The target is NAD(P)H-flavin reductase from Gammaproteobacteria.

Target sequence: MKTLTCKVSSVETLTNTIYRVRLVPETTFYFRAGQYLMVVIDEFNKYPFSLASTPMETTFIELHIGISKLNQIVVIDYILKKKEIIVEVPRGEAWLRDNTNRPIILIAGGIGFSYIRSILLTVLVKQPERKVSIYWGGRNRNHLYSLHELEELNLQYQQLSVIPVLEKPDKHWHGRSGKVLMSVMQDYSSLESYDIYIAGRFEMAKTAREYFCAERSAVIERIFSDAFTFI

Starting binder sequence: MSKREEKRERLRKEMFEKVRQFLRIAREIRRDARRIAKNMSPEEREEFWIMVYKAIEKKEEEILKEVEKIQREMEEV

Predicted starting complex, target first:
């Protein structure tokens, strides 16, 4: 783990509520897909953001920063005012385990997509035979802010399955409705053979672990989420 | 600086004061929760943290509504 100065290379809107921020670190560093950094505003104000880019993209770091939480509002305001920021990187234990070919299930809600994006893109490049399914939950369509990117990847990669799930779909939605975890439960009679990566609140990650292990024979050591380390 | 620009800046400062105060209180709550949780069993600790996170989120939602209102006022100025 290092403390680095990064130049703010770009700040672009992905939606009216989500920013894509690209940073150029002062020195290269190693990270594993699924890790995060801390944006350091000061001694008491350090906030975590997933590395949404891959370890193979060495010229920049990409973050997805929303406005659904008060710390995110503070961070984006800070970044917009600064040409350079300080980060502590890498952090996290829920990184991609690539010493196996077990199929992968990626589960995220809303901006938690930034976590699984790094894992997905890395698997598609490094493990082209490894099957991967993405369950991406949101309240409404705006929360699935990069669905077009996933649909394009789904056309290109046979190993990828994309399952978007809306809690409050509008009348034009033809995909899954309900809770993202229930969609996984409906699709799998057994999770014994899977590596499972979860981005979300602690309650969602805990519920997933309990249901998947108790009801679908998931192997607890193959369920990964940094939500369990924030307690 | 125009009167409109001064009002917009005043509103922005008010908004960020509310946000920073919330973040400080939330940090203190988490710090106290960690101290309390040290003596809990793993199962008790998980349930305790769910309760702590839900309380913080409820207050955060209240502040977010206030922030959104101020942001709309700034846009109308």
């Amino acid at each position: 783990m290092k403390t680095l100065t990064c130049k703010v290379s770009s700040v672009e809107t992905l939606t009216n509520t989500i920013y894509r921020v690209r940073l150029v670190p002062e020195t290269t560093f190693y990270f594993r897909a699924g890790q995060y950094l801390m944006v350091v505003i000061d001694e008491f104000n350090k906030y975590p953001f997933s590395l949404a880019s891959t370890p193979m993209e060495t010229t920049f770091i990409e973050l997805h920063i929303g406005i659904s939480k008060l710390n995110q509002i503070v961070v984006i305001d800070y970044i917009l005012k600064k040409k350079e920021i300080i980060v502590e990187v890498p952090r996290g234990e829920a990184w991609l385990r690539d010493n196996t070919n077990r199929p992968i299930i990626l589960i995220a809600g809303g901006i938690g997509f930034s976590y699984i994006r790094s894992i997905l893109l890395t698997v598609l490049v490094k493990q082209p035979e490894r099957k991967v399914s993405i369950y991406w939950g949101g309240r409404n369509r705006n929360h699935l802010y990069s669905l077009h990117e996933l649909e394009e990847l789904n056309l290109q990669y046979q190993q990828l399955s994309v399952i978007p799930v809306l809690e409050k779909p509008d009348k034009h939605w033809h995909g899954r409705s309900g809770k993202v975890l229930m969609s996984v439960m409906q699709d799998y009679s057994s999770l014994e053979s899977y590596d499972i990566y979860i981005a979300g609140r602690f309650e969602m990650a805990k519920t997933a672990r309990e249901y998947f292990c108790a009801e679908r024979s998931a192997v607890i050591e193959r369920i990964f989420s940094d939500a369990f380390t924030f307690i | 600086m125009s009167k409109r620009e001064e009002k917009r800046e005043r509103l922005r400062k008010e908004m960020f004061e509310k946000v920073r105060q919330f973040l400080r209180i939330a940090r203190e709550i988490r710090r106290d929760a960690r101290r309390i949780a040290k003596n809990m069993s793993p199962e008790e600790r998980e349930e305790f943290w769910i309760m702590v996170y839900k309380a913080i989120e409820k207050k955060e939602e209240e502040i977010l509504k206030e922030v959104e209102k101020i942001q709309r006022e700034m846009e109308e100025v």

All structures and mutation effects described here come from computation, not from experiment.

## Candidate 1

What do V19M and W49F do, given that binder V19 rests against target L70, I73's neighbour V74, and binder W49 against target I231?

Predicted binding is stronger. M19 keeps the old contacts and adds target I73, probably through its longer reach. F49 still meets target I231, whose backbone gains a hydrogen bond from binder R45. Either mutation could be responsible, and both enter the parent sequence, which changes only when a candidate improves on it.

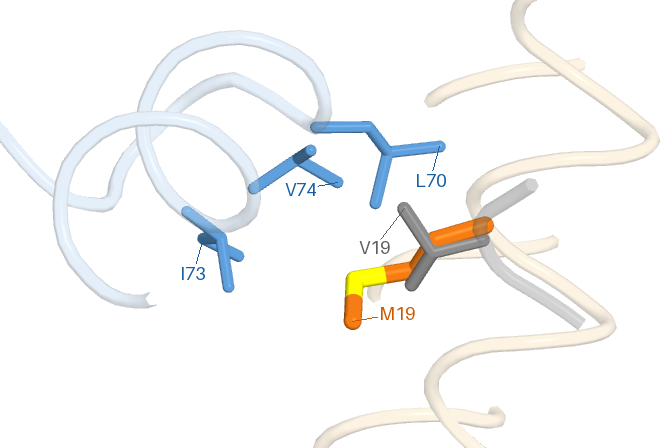
V19M beside target L70, I73 and V74, with the old side chain gray, the new one orange and target residues blue. Here and below, any dashes link polar atoms that lie close in one sampled model; the text goes by what most predictions agree on, which may be fewer bonds.

## Candidate 2

Binder E46 lies against target F202 and K206 and forms a salt bridge with R209, near the like-charged E210. Binder L64 touches target S68 and L70. How do E46L and L64M fare?

The modelled interaction gets much weaker, and the binder cannot be placed reliably. Losing the salt bridge may outweigh any relief from repulsion, though L64M could also contribute.

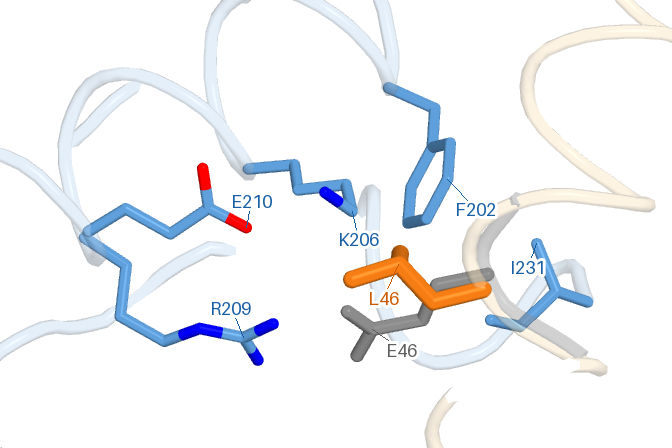
E46L overlaid on the parent pose, with target F202, K206, R209, E210 and I231.

## Candidate 3

What follows from R45K and K54R, when binder R45 hydrogen-bonds to the backbone of target I231 and binder K54 pairs with target E203?

Predicted binding is essentially unchanged, so neither is kept. K45 rests against target I231 in place of the hydrogen bond, and R54 maintains the salt bridge. Preserving both positive charges probably softens the change.

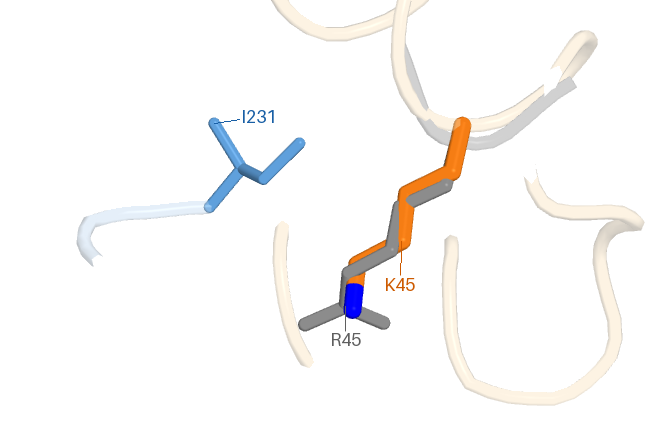
R45K beside target I231.

## Candidate 4

Binder F22 touches target L70. Binder E60 lies against target K69 and L70, forming a salt bridge with the first and a hydrogen bond to the backbone of the second. What happens with F22N and E60K?

Predicted binding is far weaker, with no dependable bound arrangement. Lysine would plausibly repel target K69, while asparagine would offer target L70 less nonpolar cover.

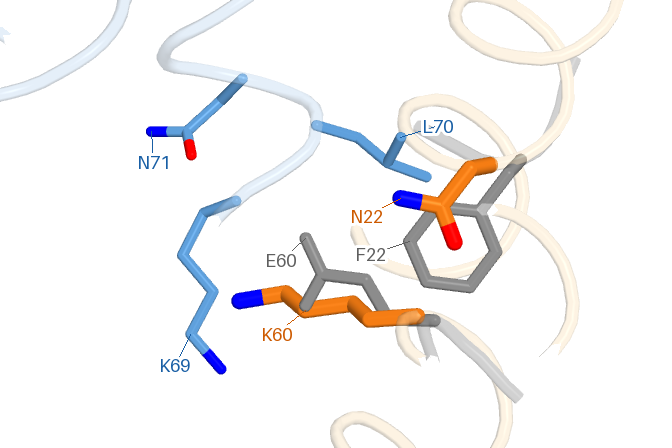
E60K and F22N overlaid on the parent pose, with target K69, L70 and N71.

## Candidate 5

Binder R34 only grazes target F230 and I231, while binder K54 pairs with target E203. What is the effect of R34I and K54H?

The modelled interaction gets weaker. I34 just brushes target I231, and H54 finds no lasting partner. Binder F49 and Y53 now lean on target F230, but Y53 leaves target I231, and both R45 and Y53 lose their hydrogen bonds to the target backbone. The new packing apparently cannot replace those bonds and the salt bridge.

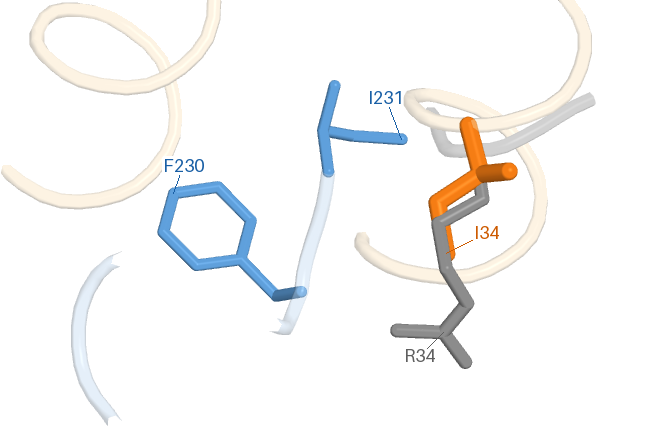
R34I beside target F230 and I231.

## Candidate 6

How does the binder respond to E60L and V67W, where E60 holds target K69 and the L70 backbone, and V67 scarcely reaches target L70?

Predicted binding is much weaker, and the binder's position becomes uncertain. Leucine can make neither of the glutamate's polar interactions, a likely cost, and the bulky tryptophan may add another.

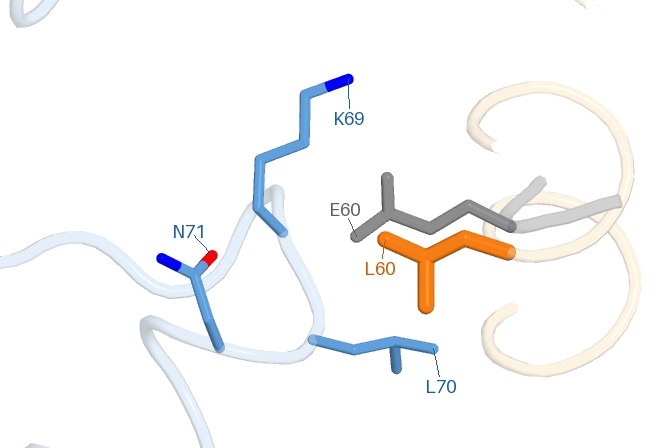
E60L overlaid on the parent pose, with target K69, L70 and N71.

## Candidate 7

Binder R12 pairs with target D77 but sits near the positive K81. Binder I50 nestles against target F202, E203 and K206. What comes of R12E and I50V?

The modelled interaction stays about level, and the parent sequence stands. V50 keeps the same partners. E12 loses the salt bridge and has target D77 as its like-charged neighbour instead of K81. Perhaps the arginine's mix of attraction and repulsion is worth little overall.

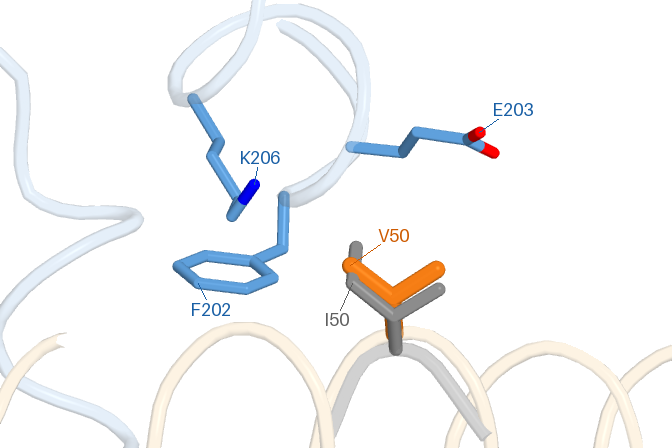
I50V beside target F202, E203 and K206.

## Candidate 8

Binder R27 lies against target F44 and hydrogen-bonds to its backbone, and binder E46 pairs with target R209. What if R27L and E46L make both nonpolar?

The result is far weaker predicted binding, without a trustworthy placement. Leucine side chains can supply neither polar link. E46L also appears in candidate 2, which casts suspicion on it without isolating it.

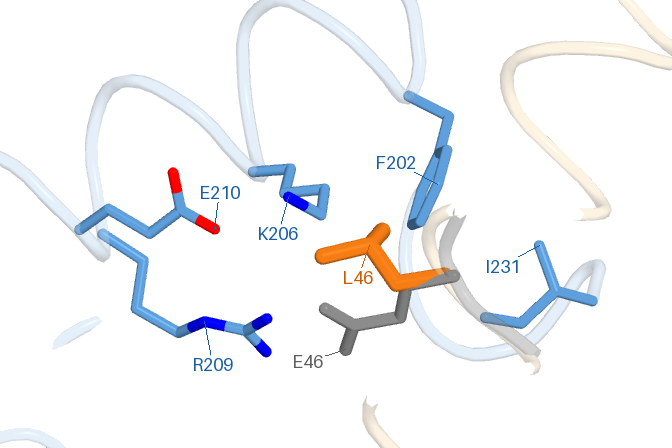
E46L overlaid on the parent pose, with target F202, K206, R209, E210 and I231.

## Candidate 9

Binder R27 and E60 hydrogen-bond to the target backbone at F44 and L70 respectively, and E60 also pairs with target K69. Where do R27I and E60A lead?

The modelled interaction gets much weaker, leaving no clear bound geometry. Backbone groups need well-placed polar partners, so removing these two side chains is a plausible cause.

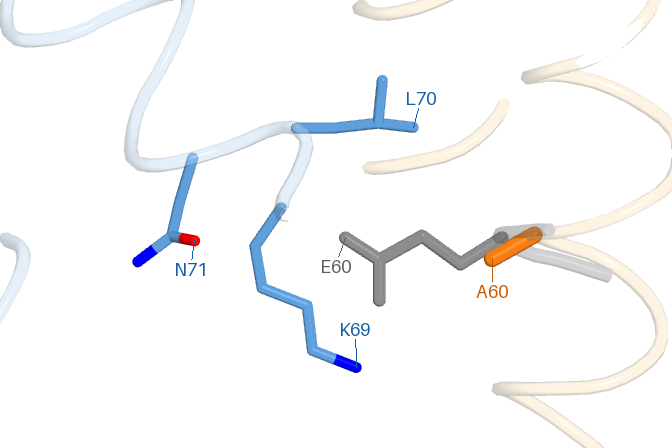
E60A overlaid on the parent pose, with target K69, L70 and N71.

## Candidate 10

Binder L23 sits among target Y47, L70, N71 and V74, and binder E47 forms a salt bridge with target K206. How do L23F and E47Q compare?

Predicted binding is far weaker. F23 keeps the same neighbours, Q47 hardly reaches target K206, and binder R27 stops resting against target F44. The ring may be too bulky for this site, the lost charge pair may matter, or both.

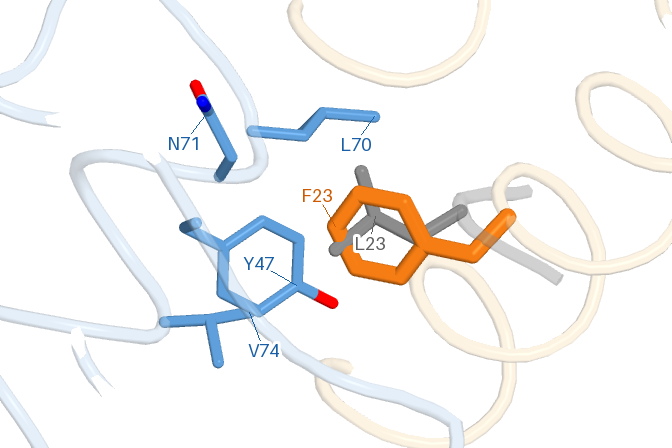
L23F among target Y47, L70, N71 and V74.

## Candidate 11

What do E46K and I63D bring, given that binder E46 pairs with target R209 and binder I63 covers target L70?

They give much weaker predicted binding, and no reliable complex emerges. Lysine would face the target's positive K206 and R209, and aspartate would put a charge against nonpolar L70. Either mismatch could explain the result.

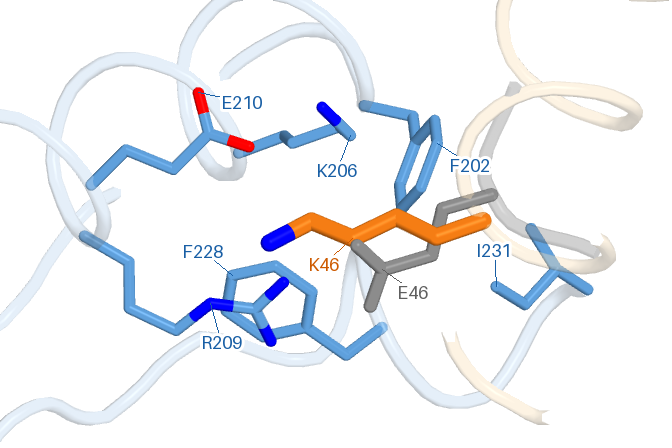
E46K overlaid on the parent pose, with target F202, K206, R209, E210, F228 and I231.

## Candidate 12

Binder F22 contacts target L70, and binder F49 contacts target I231. What happens with the aromatic exchanges F22W and F49Y?

The modelled interaction gets far weaker. Both rings keep their partners, and Y49 adds target F202. However, binder R45 loses its hydrogen bond to target I231, and binder E60 loses its packing and salt bridge with target K69. The larger side chains may nudge these polar contacts out of alignment.

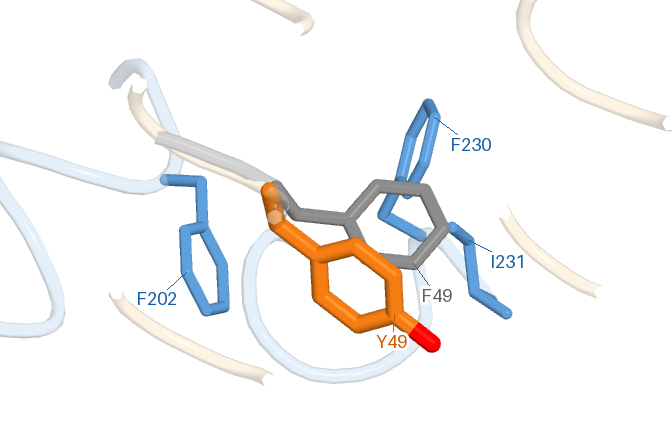
F49Y beside target F202, F230 and I231.

## Candidate 13

With binder E60 engaging target K69 and L70, and binder V67 only skimming that leucine, how do E60N and V67I perform?

Predicted binding is much weaker, and the binder has no settled placement. Asparagine can form hydrogen bonds but is shorter and uncharged. Since V67I is a mild change at the edge, the glutamate's reach and charge seem the likelier loss.

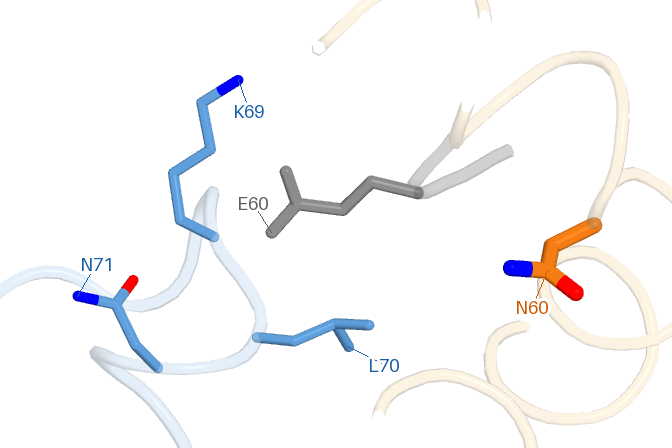
E60N overlaid on the parent pose, with target K69, L70 and N71.

## Candidate 14

Binder R27 rests on target F44 and bonds to its backbone, while binder F49 meets target I231. What results from R27E and F49Y?

The modelled interaction gets much weaker. E27 makes no persistent contact, probably because glutamate cannot donate a hydrogen bond to a backbone carbonyl. Y49 still touches target I231, but binder R45 loses its bond there, as in candidate 12, suggesting that tyrosine disturbs this corner.

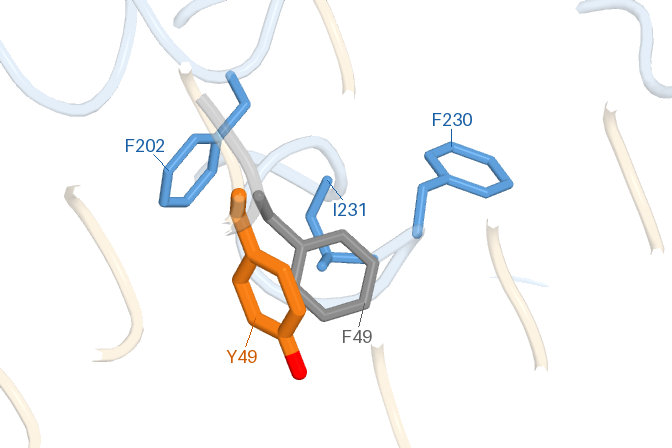
F49Y beside target F202, F230 and I231.

## Candidate 15

Binder F16 lies over target V74 and D77, and binder R45 bonds to the backbone of target I231. What changes with F16D and R45W?

Predicted binding is weaker, and the binder shifts. D16 pairs with target K81 but sits near the negative D77, while W45 trades the hydrogen bond for contact with target F228. Binder R12 leaves target D77 and K81, and binder M19 exchanges target L70 for D77. Binder F22 and L23 gain target N71 and I41 respectively. These new contacts seemingly fail to repay the lost ones.

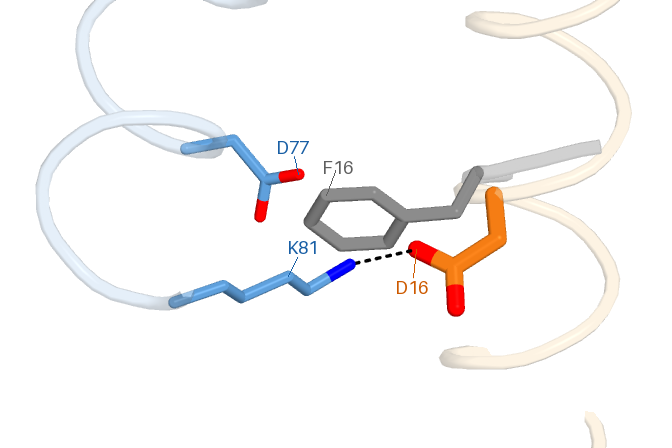
F16D beside target D77 and K81, with the parent binder overlaid on the new pose.

## Candidate 16

Binder R20 has no consistent target partner, and binder E57 forms a salt bridge with target R201. What do R20F and E57D do?

The modelled interaction gets stronger, and both mutations are kept. F20 settles against target N45 and V74, while the shorter D57 preserves the salt bridge. Added packing from a previously idle position is the likely gain, although the two mutations are not tested separately.

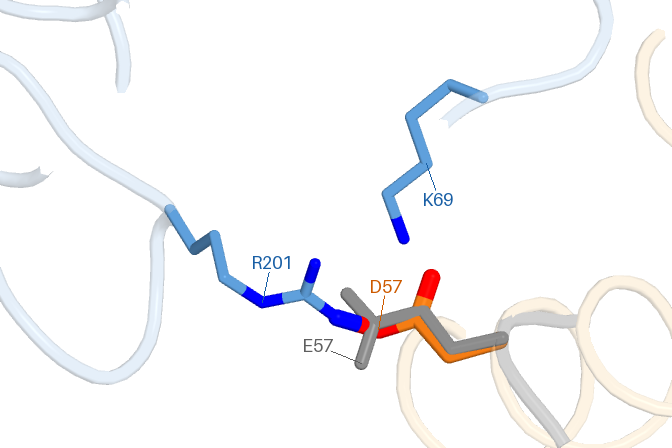
E57D beside target K69 and R201.

## What the predictions favor

Candidate 16 is the best design overall, carrying V19M, R20F, W49F and E57D.

Final binder sequence: MSKREEKRERLRKEMFEKMFQFLRIAREIRRDARRIAKNMSPEEREEFFIMVYKAIDKKEEEILKEVEKIQREMEEV

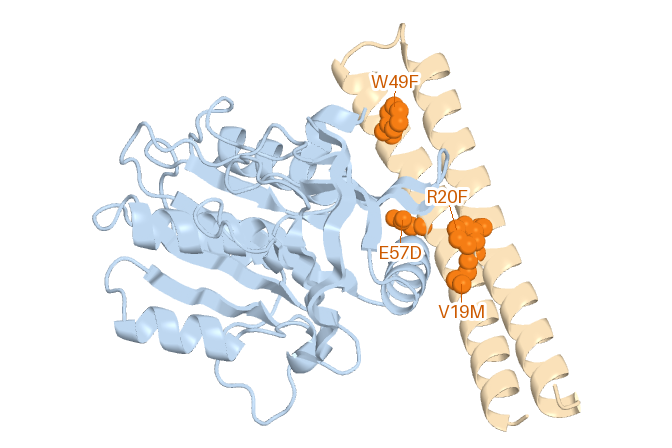
The final complex, with the target pale blue, the binder pale orange and side chains that differ from the start as orange spheres.

Because mutations come in pairs, preferences at single positions are inferences. The predictions favor nonpolar cover over the target patch around L70, I73 and V74, supplied by F16, M19, F20, F22 and L23 on the binder's first helix and I63 and L64 on its second. Binder F49, I50 and Y53 cover the patch around target F202 and I231, with valine apparently tolerated at 50.

Around this packing, they favor acidic binder residues at 46, 47, 57 and 60, facing target R209, K206, R201 and K69 respectively, and a positive residue at 54 facing target E203. Binder R27, R45 and E60 also secure the target backbone, though lysine appears acceptable at 45.

Every candidate that replaces binder R27, E46 or E60 has much weaker predicted binding. The predictions also discourage charges at nonpolar positions 16 and 63, and larger rings at 22, 23 and 49.